Mutations in a minibinder against a Fusobacterium MmcQ/YjbR family protein

The target is an MmcQ/YjbR family DNA-binding protein from Fusobacterium.

Target sequence: MYERLLKAKKINIAKLMDYGFKYDETQNAYIYKRKIMAEKMELVITIKSLEDISIDIKVIDILIDDEYVLYKVSSVNGAFVTKVRQEVELCTSDILKNCFEEDRINNKQKQKIINYIIKKYGDKQEYLWKKSPTSSIIRRKDNQKWYVVFMNISSKKLGVETERNIDIMNVRVESQEIEKLLKRPGYFPAYHMNKKNWISISLEDKLEIQEIFEKIELSYNLVFGKKEKKEINI

Starting binder sequence: MLKSIYIKGIGTIYLEKFFNDFNLMLEDEDGDDDGLIAFESEEDANFAFDNSEEILSKVKPNALPDKVIKAYEDFLEEYE

Computed backbone of the complex, before any changes:
């Protein structure tokens, strides 16, 4: 069962294709085939990523053109079954290592924030940086203005002496509120964003979630009524 | 603000130092600021900034910050 291994992972499509997966439009899936057991069996791995990541694994006995299933039965033992299990495990582990990345959404507070924003505004994370692939923005559909920026950074980038990797959320704030907020735990001068109009919130459970939701709503509303959304060119 | 340059149709590109980082920033023509790229090296930040006119000559007026970010990243990748 690979569902647990996938819970904290995301797919790198370019690496899947480089590994030898081929996209099947009919199944909307990436399919990898490899001969195993001295070419007596064919391992078929199918990966879908529509809503959730799923991996389907089949071993086909080439002579009879039918699925070999005994390796899936934990009570079945023997040298042949054990070797099939080993080759399946080696291949799937290699794929997980080379074609998947850790999903930074394992932060429960960040997860609640993302779900809140989807429910309230219908807005989703967008990833704009190749060199910082876990960094994301959320913007309003009507004017394309960013109101949330998520990043994972070293705490030293916030001026903290102790070094740890933390998730932050940047939100817009009224300039006159910044000095007061910076006196409270969990608020920092904005990393990466303008420090006159933005503030960084550490997502380390130092703030109650309801306060975070209120800051998001304020950020969303601070760009309301600005210039009409810009024309998008290709 | 360390330095800035106005790019017609896009806005003002400027560099800002924050602790040990050098942030490349965009102030659009409405005065709204977005973070483009954070550099740990002043040399790299200056290289990107000094080439802003060339980099952004290929970006259409009124482009979203997405296109500006991509233009800088594509340019810098060629010099890795």
């Amino acid at each position: 069962m690979y569902e647990r291994l996938l819970k904290a992972k995301k797919i790198n499509i370019a690496k899947l294709m480089d590994y030898g997966f081929k996209y099947d439009e009919t199944q909307n899936a990436y399919i990898y085939k490899r001969k195993i057991m001295a070419e007596k069996m064919e391992l078929v791995i199918t990966i879908k990523s529509l809503e959730d990541i799923s991996i389907d694994i089949k071993v086909i006995d080439i002579l009879i053109d039918d699925e070999y299933v005994l390796y899936k039965v934990s009570s079945v033992n023997g040298a042949f079954v054990t070797k099939v299990r080993q080759e399946v495990e080696l291949c799937t582990s290699d794929i997980l290592k080379n074609c998947f990345e850790e999903d930074r959404i394992n932060n429960k507070q960040k997860q609640k924030i993302i779900n809140y924003i989807i429910k309230k505004y219908g807005d989703k994370q967008e990833y704009l940086w190749k060199k910082s692939p876990t960094s994301s923005i959320i913007r309003r559909k009507d004017n394309q203005k960013w109101y949330v920026v998520f990043m994972n950074i070293s705490s030293k980038k916030l001026g903290v002496e102790t070094e740890r990797n933390i998730d932050i959320m940047n939100v817009r704030v009224e300039s006159q509120e910044i000095e007061k907020l910076l006196k409270r735990p969990g608020y920092f001068p904005a990393y990466h964003m303008n420090k006159k109009n933005w503030i960084s919130i550490s997502l380390e459970d130092k703030l109650e979630i309801q306060e975070i939701f209120e800051k998001i709503e304020l950020s969303y509303n601070l760009v309301f009524g600005k210039k009409e959304k810009k024309e998008i060119n290709i | 603000m360390l330095k800035s340059i106005y790019i017609k149709g896009i806005g003002t590109i400027y560099l800002e130092k924050f602790f040990n980082d050098f942030n490349l920033m965009l102030e659009d023509e409405d005065g709204d600021d977005d973070g483009l790229i954070a550099f740990e090296s002043e040399e790299d930040a200056n290289f990107a900034f000094d080439n802003s006119e060339e980099i952004l000559s290929k970006v259409k007026p009124n482009a979203l910050p997405d296109k500006v970010i991509k233009a800088y990243e594509d340019f810098l990748e060629e010099y890795e």

Nothing here is measured experimentally; all structures and effects on binding are computational predictions.

The first design carries L36V and E77H, and is predicted to stick to the target far worse than the parent sequence, meaning the best binder so far. The binder sits differently, losing the backbone hydrogen bond from its strand residue L36 to target W129 and the salt bridge from its helix residue E77 to target K130. Histidine lacks the negative charge that suits a lysine, but either mutation could be responsible, and neither is kept.

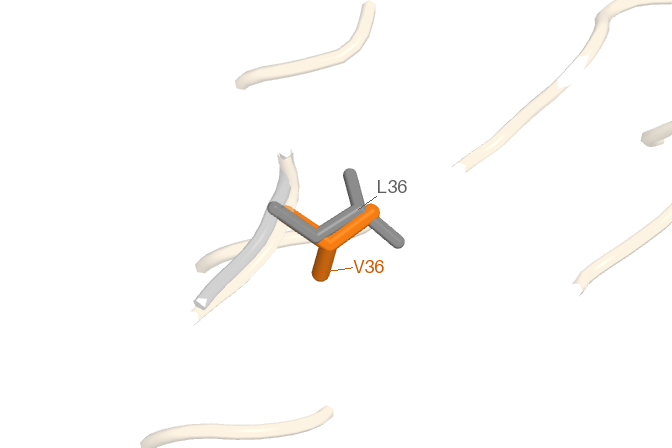
Close-up of L36V, with the old side chain gray and the new one orange; target residues, blue in other close-ups, are too distant to be drawn. Throughout, dashed lines are the polar contacts of just the one model drawn; the text follows the consensus of the predictions, so the two can differ.

F18M with I69V is a predicted loss for binding. In the binder's loop, M18 still touches target K195 and trades P189 for A190 and Y191. On the binder's helix, I69 rests against target L128, W129 and W146, whereas the shorter valine reaches only W129. Poorer filling of this hydrophobic patch is a plausible cause. The parent sequence stays.

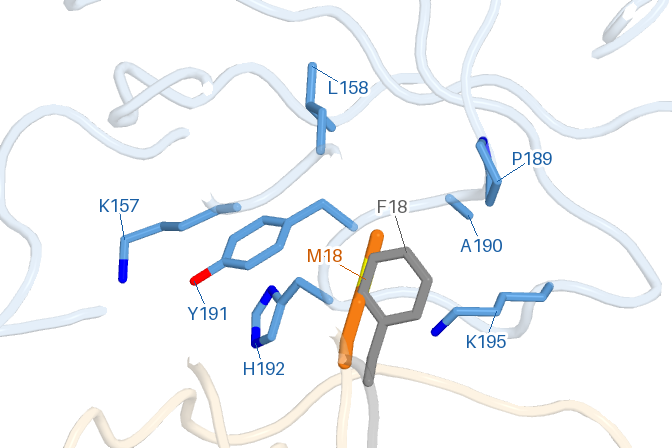
F18M beside target P189, A190, Y191 and K195.

E16D and D66K likely make the binder much looser than the parent sequence, and are dropped. Two salt bridges disappear, from binder strand residue E16 to target K195 and from binder helix residue D66 to target R139. The binder docks in another way, with D16 grazing target H192 and K66 against target Q144. Aspartate may be too short at 16, and lysine at 66 may be repelled by the arginine.

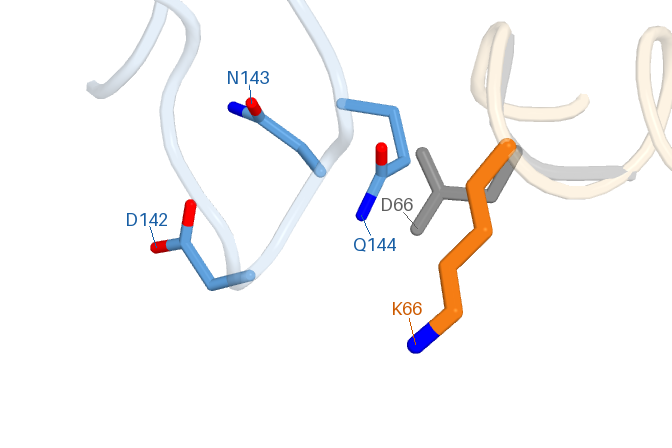
D66K with target D142, N143 and Q144.

The binder bearing I69Y and E73K is expected to hold the target far less well than the parent sequence, and is discarded. It cannot be placed reliably, so its contacts are unknown. Tyrosine may crowd the hydrophobic patch that I69 fills, while lysine at 73 puts a positive charge where glutamate hydrogen-bonds to the backbone of target K130 and K131.

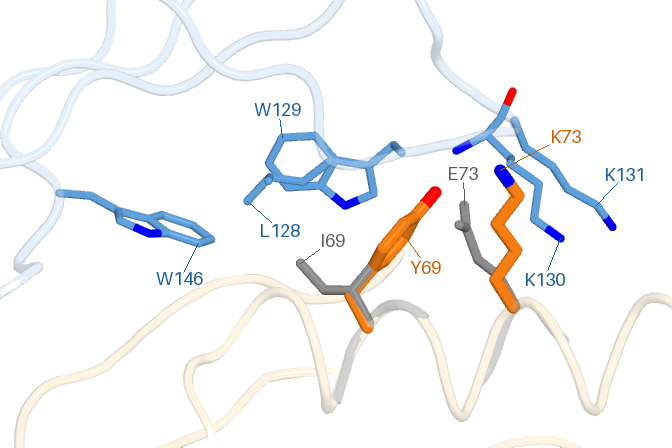
I69Y and E73K overlaid on the parent pose, with target L128, W129, K130, K131 and W146.

L64F with I69K is a large computed loss for binding. The binder changes position, and its loop residue 64 moves from target Q144 to E228. Binder K69 gives up the hydrophobic contacts of isoleucine and lies near the like charge of target R139. A charged side chain probably suits the tryptophan patch poorly, though L64F may contribute. Neither is kept.

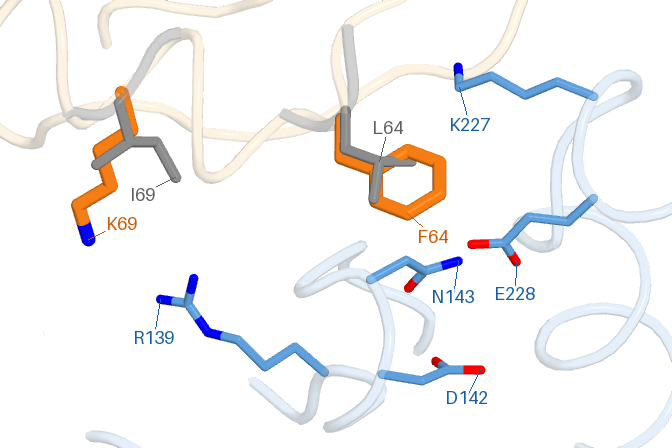
L64F and I69K with target R139, K227 and E228.

N20V and A38G likely make the binder tighter than the parent sequence. Binder loop residue N20 has no lasting contact, whereas valine leans on target K157, presumably using the hydrocarbon part of the lysine. Binder strand position 38 is marginal either way: alanine brushes target Y191 and H192, and glycine only H192. The new packing may explain the gain, but the mutations are not separated. Both enter the parent sequence.

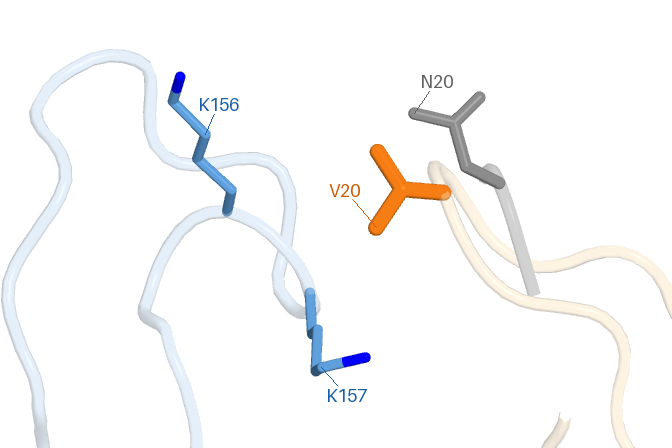
N20V beside target K156 and K157.

With D66S and E73Q, the binder is predicted to stick far worse than the parent sequence, and has no reliable placement. Its helix loses two acids, D66, which pairs with target R139, and E73, which lies against target W129 and K130. Weaker attraction to this basic surface is a reasonable guess. Both mutations are dropped.

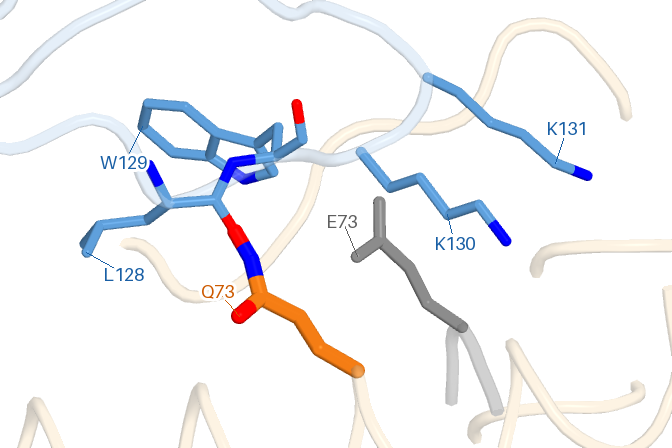
E73Q with target L128, W129, K130 and K131.

D21P with G38A is a modelled loss for binding. Proline in the binder's loop still touches target Y191, but cannot supply aspartate's hydrogen bond to it or the salt bridge to target K157. Binder A38 remains marginal, while binder E16, F18 and M25 each lose some packing. The missing polar contacts may matter, as may the return to alanine. The parent sequence is unchanged.

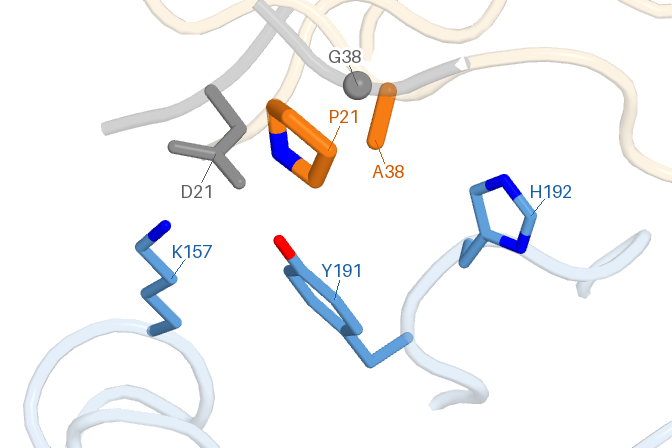
D21P and G38A with target K157, Y191 and H192.

D66N and I69V likely give a much looser binder than the parent sequence, and are not kept. No dependable bound structure emerges. Asparagine has about the shape of aspartate without the charge that pairs with target R139, and valine offers less surface to target L128, W129 and W146, so two neighbouring helix anchors may weaken together.

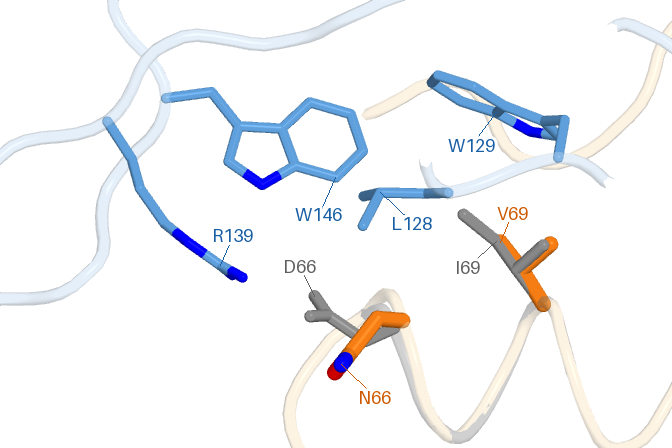
D66N and I69V overlaid on the parent pose, with target L128, W129, R139 and W146.

The design bearing V20Q and D33E is computed to bind far worse than the parent sequence, and is set aside. Binder Q20 loses valine's contact with target K157. On the binder's strand, E33 still touches target N194 but lacks the backbone hydrogen bond to it. The binder shifts, and its E16 and D21 lose packing, which suggests that the disturbance spreads beyond the mutated sites.

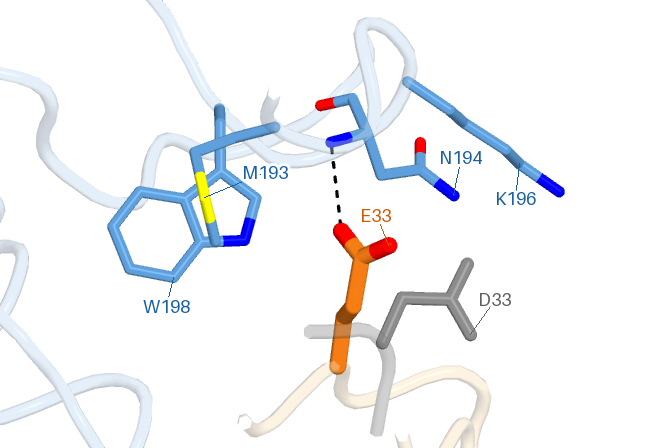
D33E with target M193, N194, K196 and W198.

L64I with E73D is a predicted loss for binding. Binder I64 leaves target Q144 and only grazes R139. Binder D73 keeps its hold on target K130, but loses the packing against W129 and the hydrogen bond to the K131 backbone. Since the charge is unchanged, reach may matter at 73. Neither mutation is carried forward.

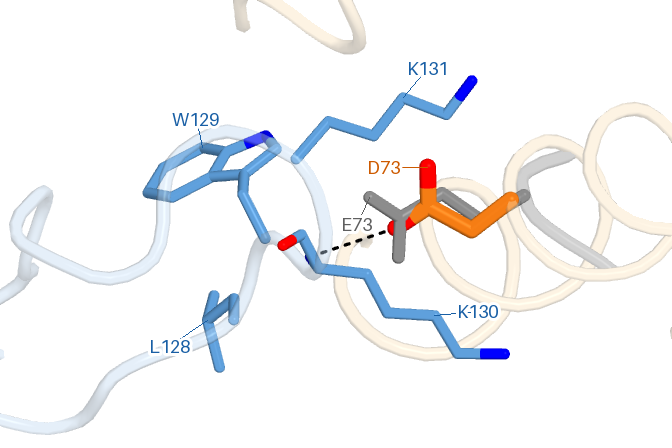
E73D beside target W129, K130 and K131.

F19Y and E80Q likely leave the binder neither tighter nor looser than the parent sequence, which is retained. Tyrosine in the binder's loop covers target L158 and G159 as phenylalanine does, consistent with their shared ring. At the binder's C-terminus, Q80 gives up a salt bridge with target K131, so that pairing appears to add little.

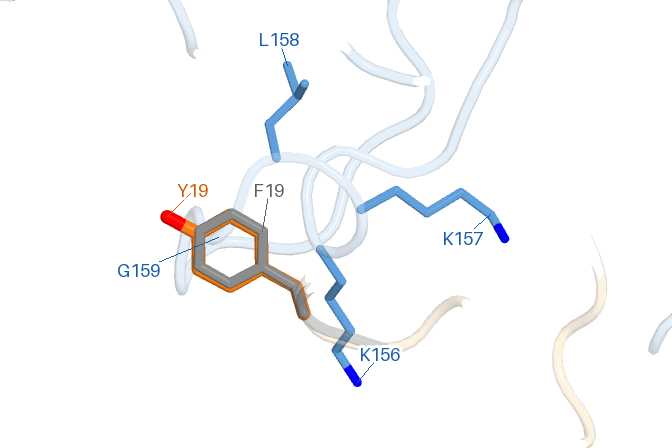
F19Y with target K156, K157, L158 and G159.

The binder bearing Y14W and D33E is expected to stick worse than the parent sequence, and is dropped. Binder strand position 14 loses its faint contact with target N194. Binder E33 keeps the backbone hydrogen bond to N194 and adds a salt bridge with target K196, while binder E16 loses packing against target K195. These mixed changes do not clearly explain the result.

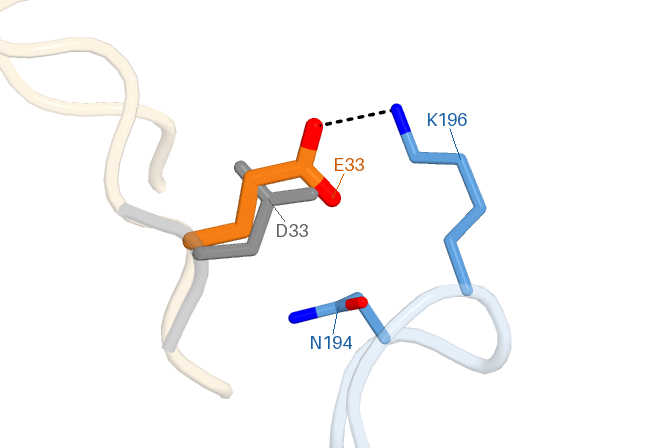
D33E beside target N194 and K196.

F18K with L36S is about binding-neutral in the prediction. Binder K18 trades packing against target P189 and K195 for hydrogen bonds to the backbone of A190 and M193. Binder S36 keeps its backbone bond to target W129 and adds hydrogen bonds to H192. Other gains nearby come with the loss of the links from binder D32 to target R172 and from binder G35 to target H192, so the effects may cancel. The parent sequence stays.

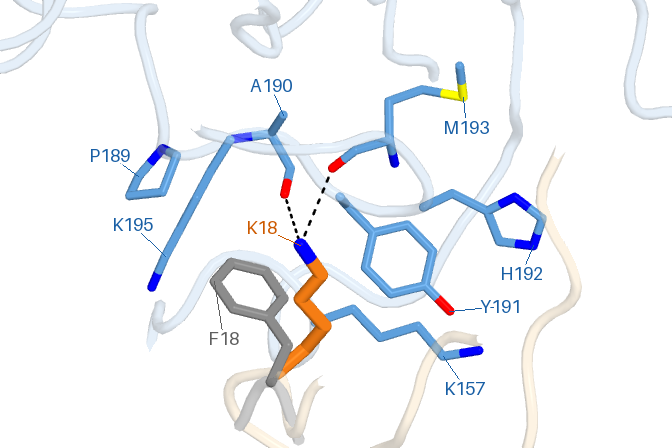
F18K with target P189, A190, Y191, M193 and K195.

E16Q and F18V likely make the binder about as tight as the parent sequence, and are not adopted. Binder Q16 replaces the salt bridge to target K195 with a hydrogen bond to the M193 backbone, and binder V18 still reaches target Y191 and K195. Neither the charge at 16 nor the ring at 18 seems essential.

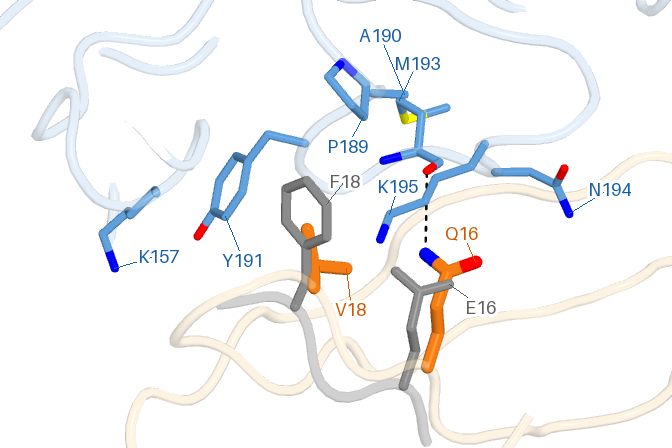
E16Q and F18V with target Y191, M193 and K195.

The binder bearing F18E and N23Q is predicted to stick better than the parent sequence. Binder E18 stays against target Y191, hydrogen-bonds to the H192 backbone and takes over the K195 salt bridge from binder E16. On the binder's strand, N23 only brushes target H192, whereas the longer glutamine hydrogen-bonds to both Y191 and H192. Binder Y14 also gains a hydrogen bond to target N194, and binder V20 reaches target K156. This richer polar network probably underlies the gain, and both mutations join the parent sequence.

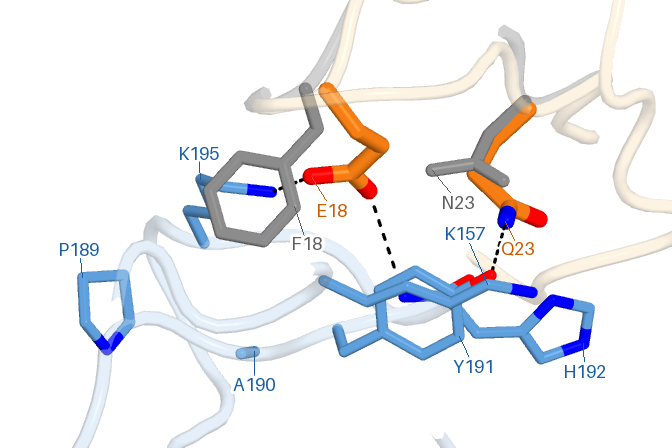
F18E and N23Q with target Y191, H192 and K195.

I37L with E73Q is computed to be roughly binding-neutral, and is not kept. Binder strand position 37 is peripheral with either side chain. Binder Q73 loses contact with target W129 and K131 but hydrogen-bonds to the backbone of L128 and K130, and binder Y14 loses its bond to target N194. Glutamine thus seems tolerated at 73, which points toward D66S in the earlier loss with D66S and E73Q.

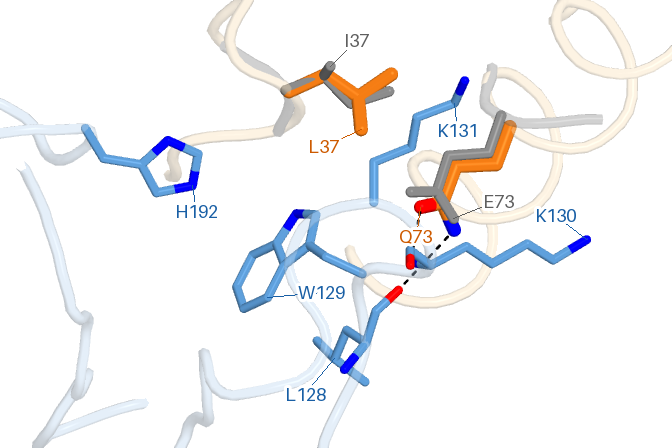
I37L and E73Q with target L128, W129, K130, K131 and H192.

The best design overall carries F18E, V20 in place of N20, N23Q and A38G, and is predicted to bind better than the starting binder.

Final binder sequence: MLKSIYIKGIGTIYLEKEFVDFQLMLEDEDGDDDGLIGFESEEDANFAFDNSEEILSKVKPNALPDKVIKAYEDFLEEYE

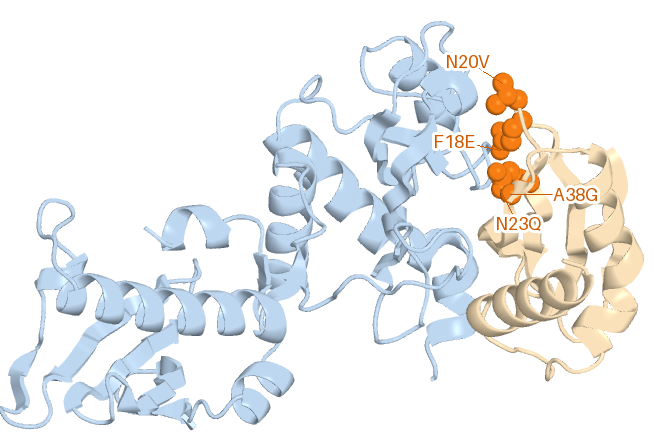
The final complex, with the target pale blue, the binder pale orange and the side chains that differ from the start as orange spheres.

The predictions favor an acidic binder that meets this target's lysines and arginines while covering its tryptophan patch. On the binder's helix, they favor isoleucine at 69 against target L128, W129 and W146, aspartate at 66 opposite target R139, and glutamate or glutamine at 73 to reach the backbone around target K130. Binder positions 35 and 36 contribute backbone hydrogen bonds. Binder D28 and D32 pair with target K145, although neither is varied.

In the binder's loop and adjoining strand, the predictions favor an aromatic ring at 19, valine at 20 (introduced with glycine at 38) and aspartate at 21 along target K156 to G159, plus glutamate at 18 with glutamine at 23 to engage target Y191, H192 and K195. They disfavor removing the acid at 66, making 69 smaller, bulkier or charged, shortening 73 or reversing its charge, lengthening 33, and placing proline at 21. Because all mutations come in pairs, each preference at a single position is an inference.